Designing a minibinder against a DUF3310 domain-containing protein

A tryptophan on one of the target's helices was the most distinctive residue of this site, with tyrosines, lysines and arginines nearby. The target was a DUF3310 domain-containing protein from Bifidobacteriaceae, and the binder had 75 residues. All complexes were computer models, so the structures and binding outcomes were predicted rather than measured.

Target sequence: MSTPEYYKYDDGETHFECFDISRYYSGDWARVIQYVFRWQKKGGVEDLEKALACAKDARGNGMTPHPIIKSHILRRTINKKLYILWTQDFSNASKVWKNIKMHYDATDEVIDALEEMIRGAK

Starting binder: MKYPRERIVEFAKKHFDSPEEIEVMAEMLSYLAEGRVDEARAVARRYGESKGRDDESIENIFETGEMAYDHFKKQ

The predicted pose of the binder on its target:
């Protein structure tokens, strides 16, 4: 099975799939990552609105963008992918990727970034 | 020194959003460039504590500094 193009990252030097990151997060945060990853190629602003709804649901339930993994090596690998998405401004979402990568308790910061992205896209 | 501070600050401005973040990362990168790893960790801890971050998040801030330094060296 081939991963849909809208879930692939490839800059000619590094390649990976959205699920290499998102499978290690709670359900809401996994969905935030997936919707933000694909929005420019698939759902457009509607995907950003879905991501925002998931982030707000996570906030209401006290769930933060902390990966659900114990392995330090695996966590560092995931964080490298997030760093790449951040510094390449992948899907015009650098602030989302930065806050997920840098701050495991950054729910409000991600919500703010998503709201800003939605305003800019409309 | 091998990496002038203005090159480090320019890199930090490119990738970080606020004056506070830029200064913190430039300081961490400067220490890492001199091999002063413990001082770089102290920067991450002071910044993280000032924002109320837990220990795991503070370590992740330092790891971000390491990734940024590796990235900067390729410039």
């Amino acid at each position: 099975m081939s991963t849909p193009e809208y879930y692939k990252y490839d800059d000619g030097e590094t390649h990976f799939e959205c699920f290499d990151i998102s499978r290690y997060y709670s359900g809401d945060w996994a969905r935030v990552i997936q919707y933000v990853f694909r929005w420019q190629k698939k759902g457009g602003v509607e995907d950003l609105e879905k991501a925002l709804a998931c982030a707000k649901d996570a906030r209401g339930n006290g769930m933060t963008p902390h990966p659900i993994i114990k392995s330090h090596i695996l966590r560092r690998t995931i964080n490298k992918k997030l760093y790449i998405l951040w510094t390449q401004d992948f899907s015009n979402a650098s602030k989302v990727w930065k806050n997920i990568k840098m701050h495991y308790d950054a729910t409000d910061e991600v919500i703010d970034a998503l709201e800003e992205m939605i305003r800019g896209a409309k | 020194m091998k990496y002038p501070r203005e090159r480090i600050v320019e890199f930090a401005k490119k990738h970080f959003d606020s004056p506070e973040e830029i200064e913190v990362m430039a300081e961490m990168l400067s220490y890492l460039a001199e091999g002063r790893v413990d001082e770089a960790r102290a920067v991450a801890r002071r910044y993280g504590e000032s924002k109320g971050r837990d220990d795991e998040s503070i370590e992740n801030i330092f790891e971000t500094g390491e990734m940024a330094y590796d990235h900067f060296k390729k410039q």

The binder's fourth helix lay along the site, from target Tyr104 to Tyr83, while the end of its first helix and the following loop met target Trp86. Below, substituted residues are always the binder's and their contact partners the target's. Each variant was built on, and compared with, the best design so far.

The first variant had asparagine in place of Ser57, which grazed the loop around target Tyr104, and tryptophan in place of Thr64, which lay against Trp86 and Met102 and hydrogen-bonded to Lys101. It was predicted to bind far worse. Asn57 met Tyr104 and Trp64 reached more residues, but the Lys101 bond vanished, as did binder His15's backbone bond to Trp86. Crowding was a plausible cause.

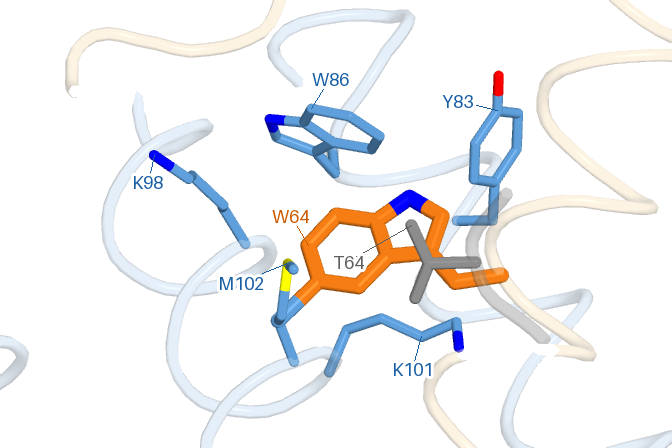
Tryptophan in place of Thr64 near target Tyr83, Trp86, Lys98, Lys101 and Met102, with the old side chain gray, the new one orange and target residues blue. In every panel, a dashed line is a polar contact in that particular model; only those that persist from model to model count as bonds in the text.

Next came valine alone in place of that same Thr64. This binder was modelled to engage the target far less tightly. Valine still touched Trp86 and Lys101 but lost Met102 and the hydrogen bond. Since it is about threonine's size, the missing hydroxyl probably mattered.

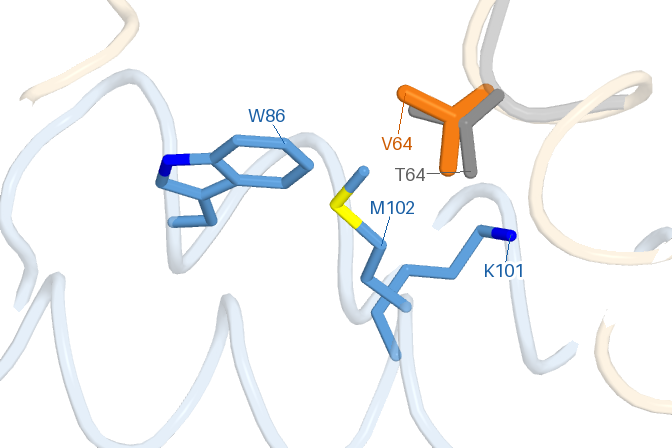
Valine in place of Thr64, with target Trp86, Lys101 and Met102.

Tryptophan then went in place of both Phe11, which brushed target Tyr83, and Met67, which rested against Asn79, Lys80, Tyr83 and Lys101. Predicted affinity was far lower. Trp11 found no steady partner, while Trp67 kept methionine's partners and added a backbone bond to Tyr83. Contacts slipped at the helix's other end, so the bulk may have disturbed its seating.

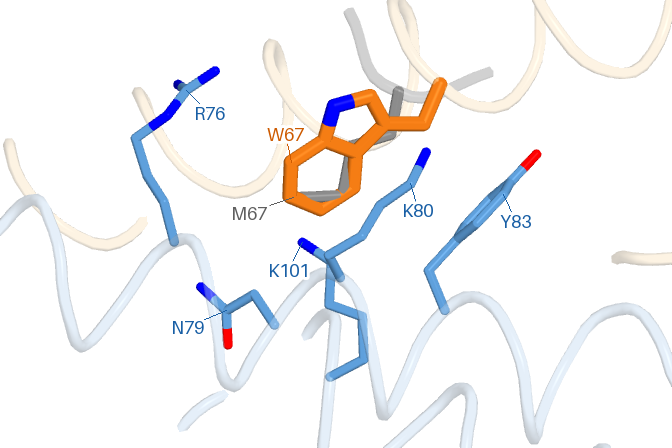
Tryptophan in place of Met67, with target Arg76, Asn79, Lys80, Tyr83 and Lys101.

Another variant put aspartate in place of the lightly engaged Ser57 and lysine in place of Ala68, which skimmed target Tyr83. In the model it was a much weaker binder. Asp57 leaned on Tyr104, Lys68 gained nothing, and binder His15 lost its bond to Trp86. Either substitution could have been responsible.

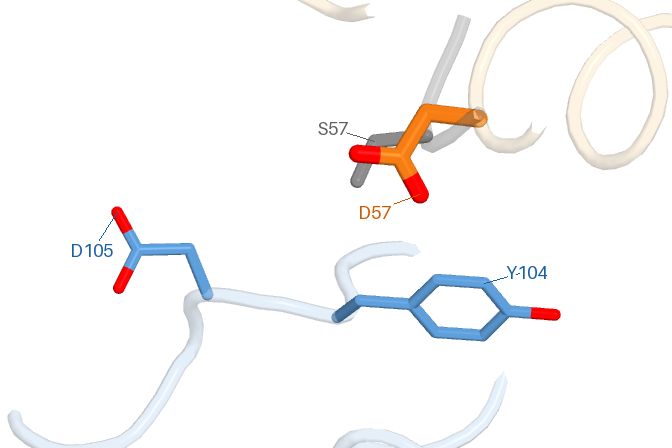
Aspartate in place of Ser57, with target Tyr104 and Asp105.

Tyrosine in place of Arg53 was paired with alanine in place of His71. The arginine had bonded to target His103 and formed salt bridges with Asp105 and Glu109, while the histidine had bonded to Tyr83 and touched Thr87. The variant was predicted to bind worse. Tyr53 kept only His103 and Ala71 scarcely reached Tyr83, so lost polar contacts at either end probably contributed.

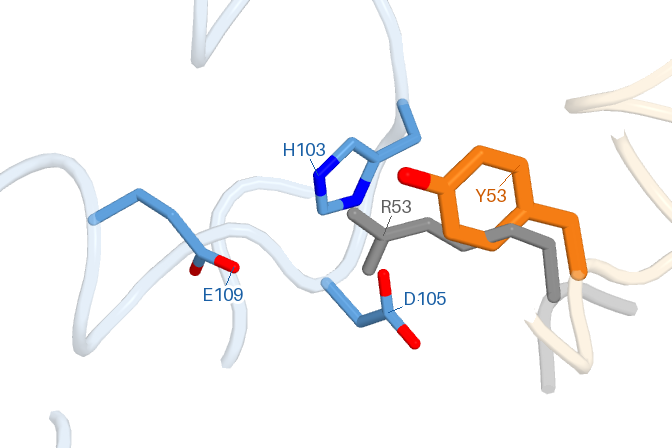
Tyrosine in place of Arg53, with target His103, Asp105 and Glu109.

Serine went in place of Asp54, a loop residue with no steady target contact. This binder was expected to hold the target more tightly, and it became the best design so far. Ser54 only grazed Asp105, but binder Ser57 gained a bond to Tyr104's backbone and binder Glu63 engaged Arg76 and Asn79. Removing a negative charge near Asp105 may have relieved repulsion.

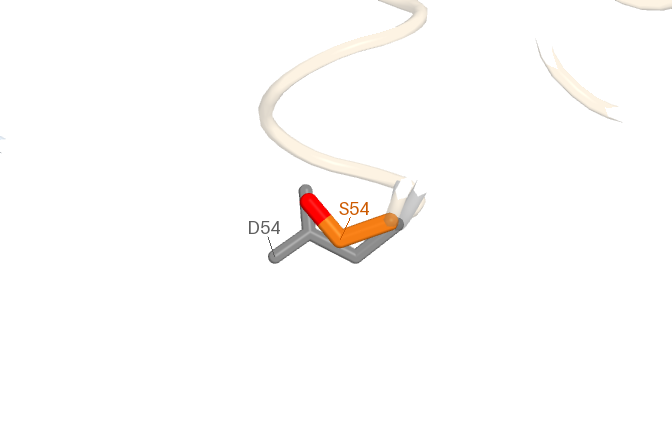
Serine in place of Asp54, with no target residue close enough to draw.

With Ser54 carried forward, aspartate was tried in place of Asn60, which hydrogen-bonded to target Asn79, Lys101, Tyr104 and the backbone of Met102. Computed affinity was similar, and Asn60 stayed. Asp60 kept the Asn79 bond and formed a salt bridge with Lys101, perhaps offsetting the bonds it gave up.

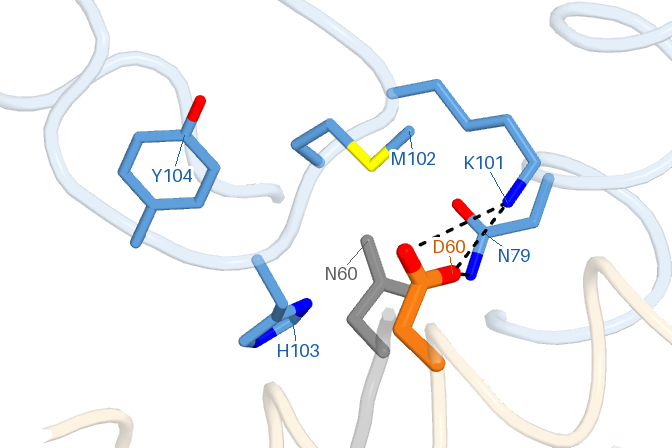
Aspartate in place of Asn60, with target Asn79, Lys101, Met102, His103 and Tyr104.

Leucine in place of Phe16, which lay on target Trp86 and Met102, came with glutamate in place of Asp55, which had no steady partner. The modelled variant was a stronger binder, and both substitutions were kept. Leu16 touched only Trp86 and Glu55 remained unengaged, so contacts did not explain the gain. Glutamate's greater helix propensity may have helped.

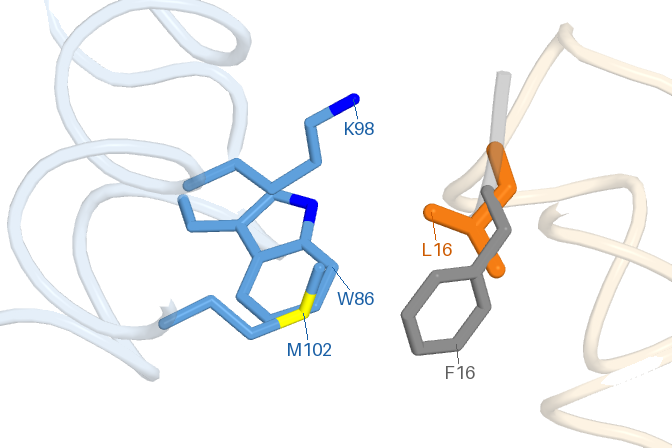
Leucine in place of Phe16, with target Trp86, Lys98 and Met102.

Lysine then went in place of Glu56, and arginine in place of Glu63. Glu56 had contacted target His66 and Tyr104 and paired with Arg75, while Glu63 had paired with Arg76 and Lys101 and bonded to Asn79. This variant was predicted to bind far worse, and it could not be placed reliably on the target. Positive side chains facing a positive surface were the likely problem.

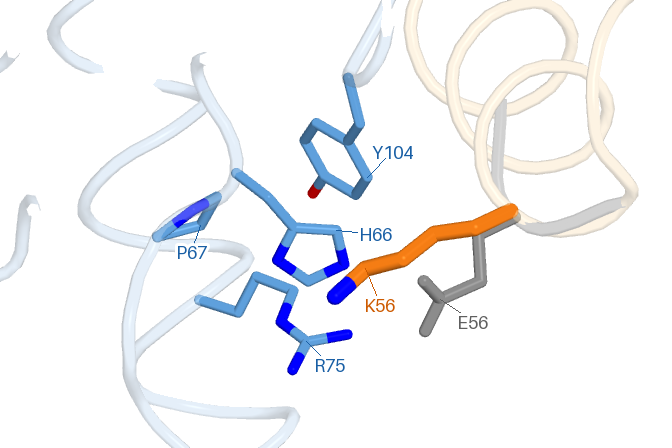
Lysine in place of Glu56, laid onto the earlier design's pose, with target His66, Pro67, Arg75 and Tyr104.

Aspartate was next tried alone in place of that Glu56. The binder was computed to engage the target about as tightly, and glutamate stayed. Asp56 preserved the His66 bond, the Arg75 salt bridge and the Tyr104 contact, suggesting that charge mattered more than length here.

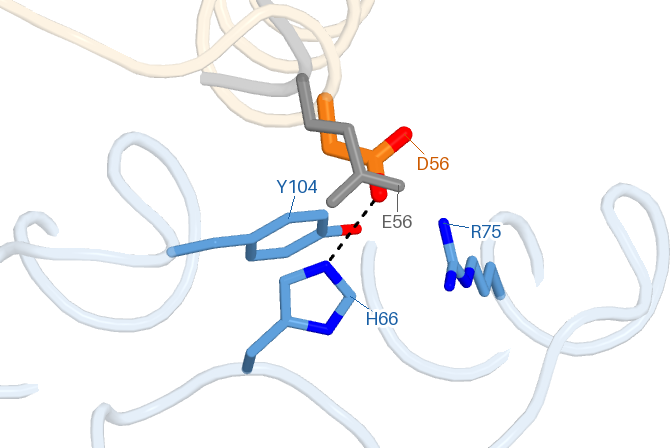
Aspartate in place of Glu56, with target His66, Arg75 and Tyr104.

Threonine in place of Ser54, whose backbone now bonded to target Asp105, was combined with serine in place of Glu56, the partner of His66, Arg75 and Tyr104. Predicted affinity was lower. Thr54 kept the backbone bond, whereas Ser56 retained only Tyr104, making the loss of the acid the likelier cause.

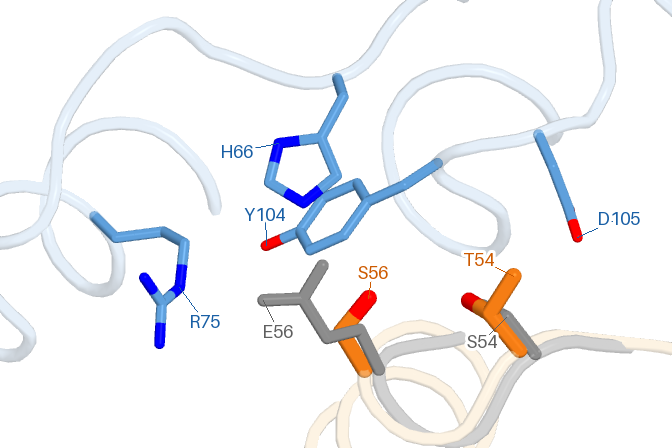
Serine in place of Glu56 and threonine in place of Ser54, with target His66, Arg75, Tyr104 and Asp105.

Glutamate went in place of Ser57, which by then bonded to target Asp105 and Tyr104's backbone. The model indicated a stronger binder, and this became the best design so far. Glu57 kept the backbone bond and also lay against Tyr104, while binder Glu56 bonded to Tyr104 and binder Ile61 met Met102. That closer fit apparently outweighed the loss of binder Arg53's salt bridges and Glu56's bond to His66.

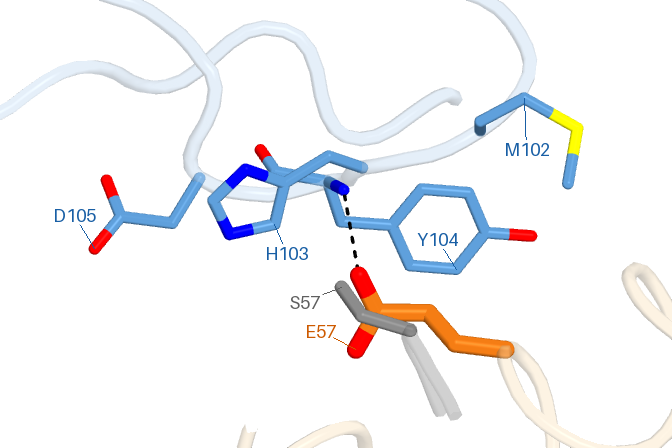
Glutamate in place of Ser57, with target Met102, His103, Tyr104 and Asp105.

Glutamine in place of Glu56, now holding target Arg75 and Tyr104, came with aspartate in place of Ala68, now resting on Tyr83. The variant was predicted to bind far worse. The binder shifted, and neither new residue made steady contact. Losing the salt bridge and pushing a charge against an aromatic ring could each have contributed.

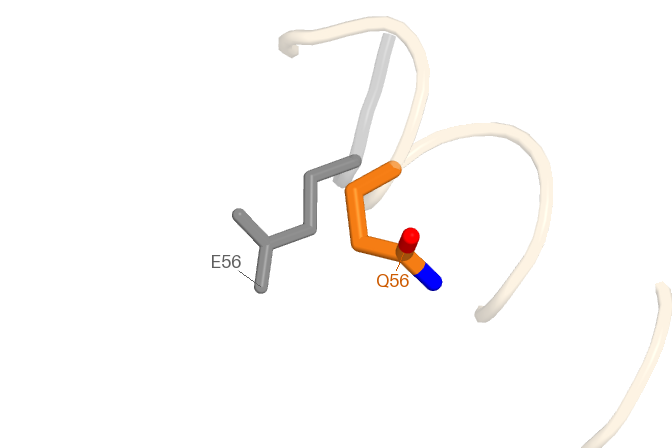
Glutamine in place of Glu56, with the old binder laid onto the new pose and no target residue close enough to draw.

Tyrosine went in place of His15, which touched target Thr87 and bonded through its backbone to Trp86, and phenylalanine in place of His71, which bonded to and lay against Tyr83. This binder was expected to engage the target less tightly. Tyr15 added a bond to Tyr83 and contact with Trp86, but Phe71 could not hydrogen-bond, and binder Ala68 lost Tyr83. The larger rings may have fitted poorly.

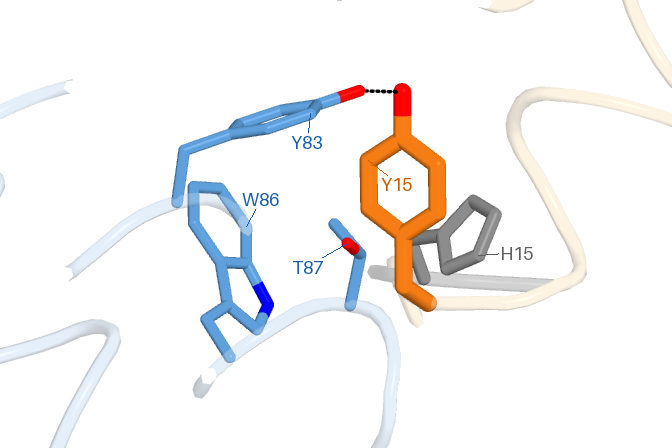
Tyrosine in place of His15, with target Tyr83, Trp86 and Thr87.

Aspartate in place of Glu21, the salt-bridge partner of target Lys98, accompanied isoleucine in place of Asn60, now bonded to Lys101. Computed affinity was similar, and neither was kept. Asp21 preserved the bridge, while Ile60 nestled against Arg75, Asn79 and Tyr104, perhaps trading hydrogen bonds for comparable packing.

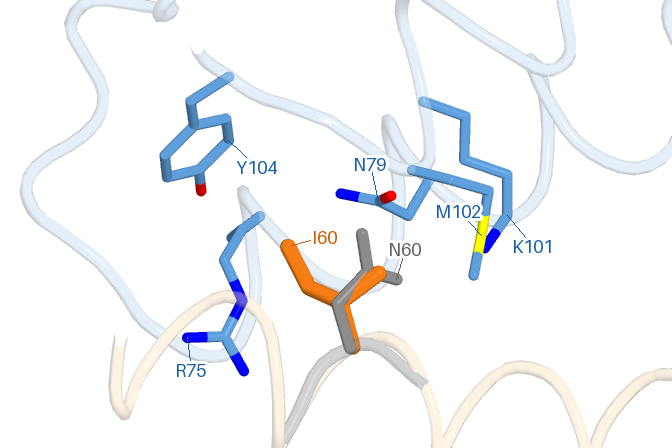
Isoleucine in place of Asn60, with target Arg75, Asn79, Lys101, Met102 and Tyr104.

Aspartate was tried in place of Glu57, which lay on target Tyr104 and bonded to its backbone. The modelled variant was a weaker binder. Asp57 kept that bond but rested on His103 instead, and neighbouring binder residues lost contacts with Tyr104, Met102 and Arg75. With the charge unchanged, glutamate's reach or helix preference probably made the difference.

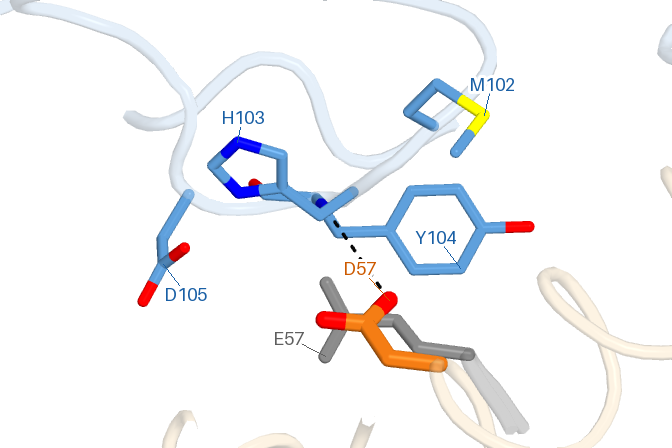
Aspartate in place of Glu57, with target Met102, His103, Tyr104 and Asp105.

The best design overall carried Leu16, Ser54, Glu55 and Glu57. It was predicted to bind far better than the starting binder, with a confidently modelled interface.

Final binder: MKYPRERIVEFAKKHLDSPEEIEVMAEMLSYLAEGRVDEARAVARRYGESKGRSEEEIENIFETGEMAYDHFKKQ

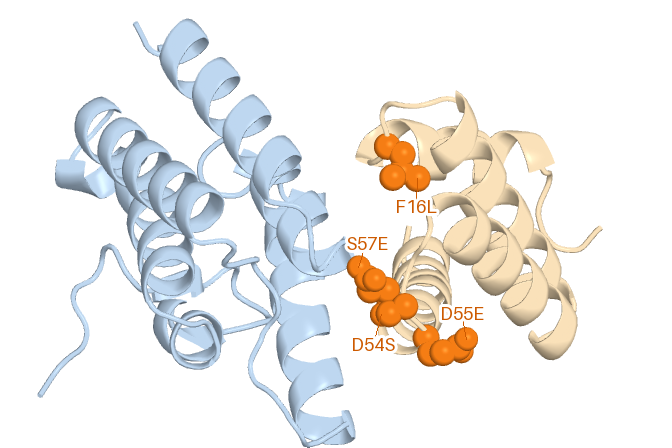
The final complex, with the target pale blue, the binder pale orange and side chains that differ from the start shown as orange spheres.

The predictions favored a fourth helix that presented acids to the target's arginines: glutamate or aspartate at binder position 56 for Arg75, with Glu63 and Glu66 facing Arg76. They favored glutamate over serine or aspartate at 57, against target Tyr104, and a small hydroxyl-bearing threonine at 64, beside Trp86 and Lys101. Serine was preferred to aspartate at 54, near target Asp105, while position 60 tolerated polar, acidic and hydrophobic side chains.

Binder Met67, Ala68 and His71 covered target Tyr83, His15 and Leu16 met Trp86, an acid at 21 paired with Lys98, and Arg53 held His103, although no single substitution tested these roles. The models argued against removing the hydroxyl at 64 and, less directly because those substitutions came in pairs, against neutralizing 56, reversing the charges at 56 and 63, charging 68, or adding bulky rings around Tyr83 and Trp86.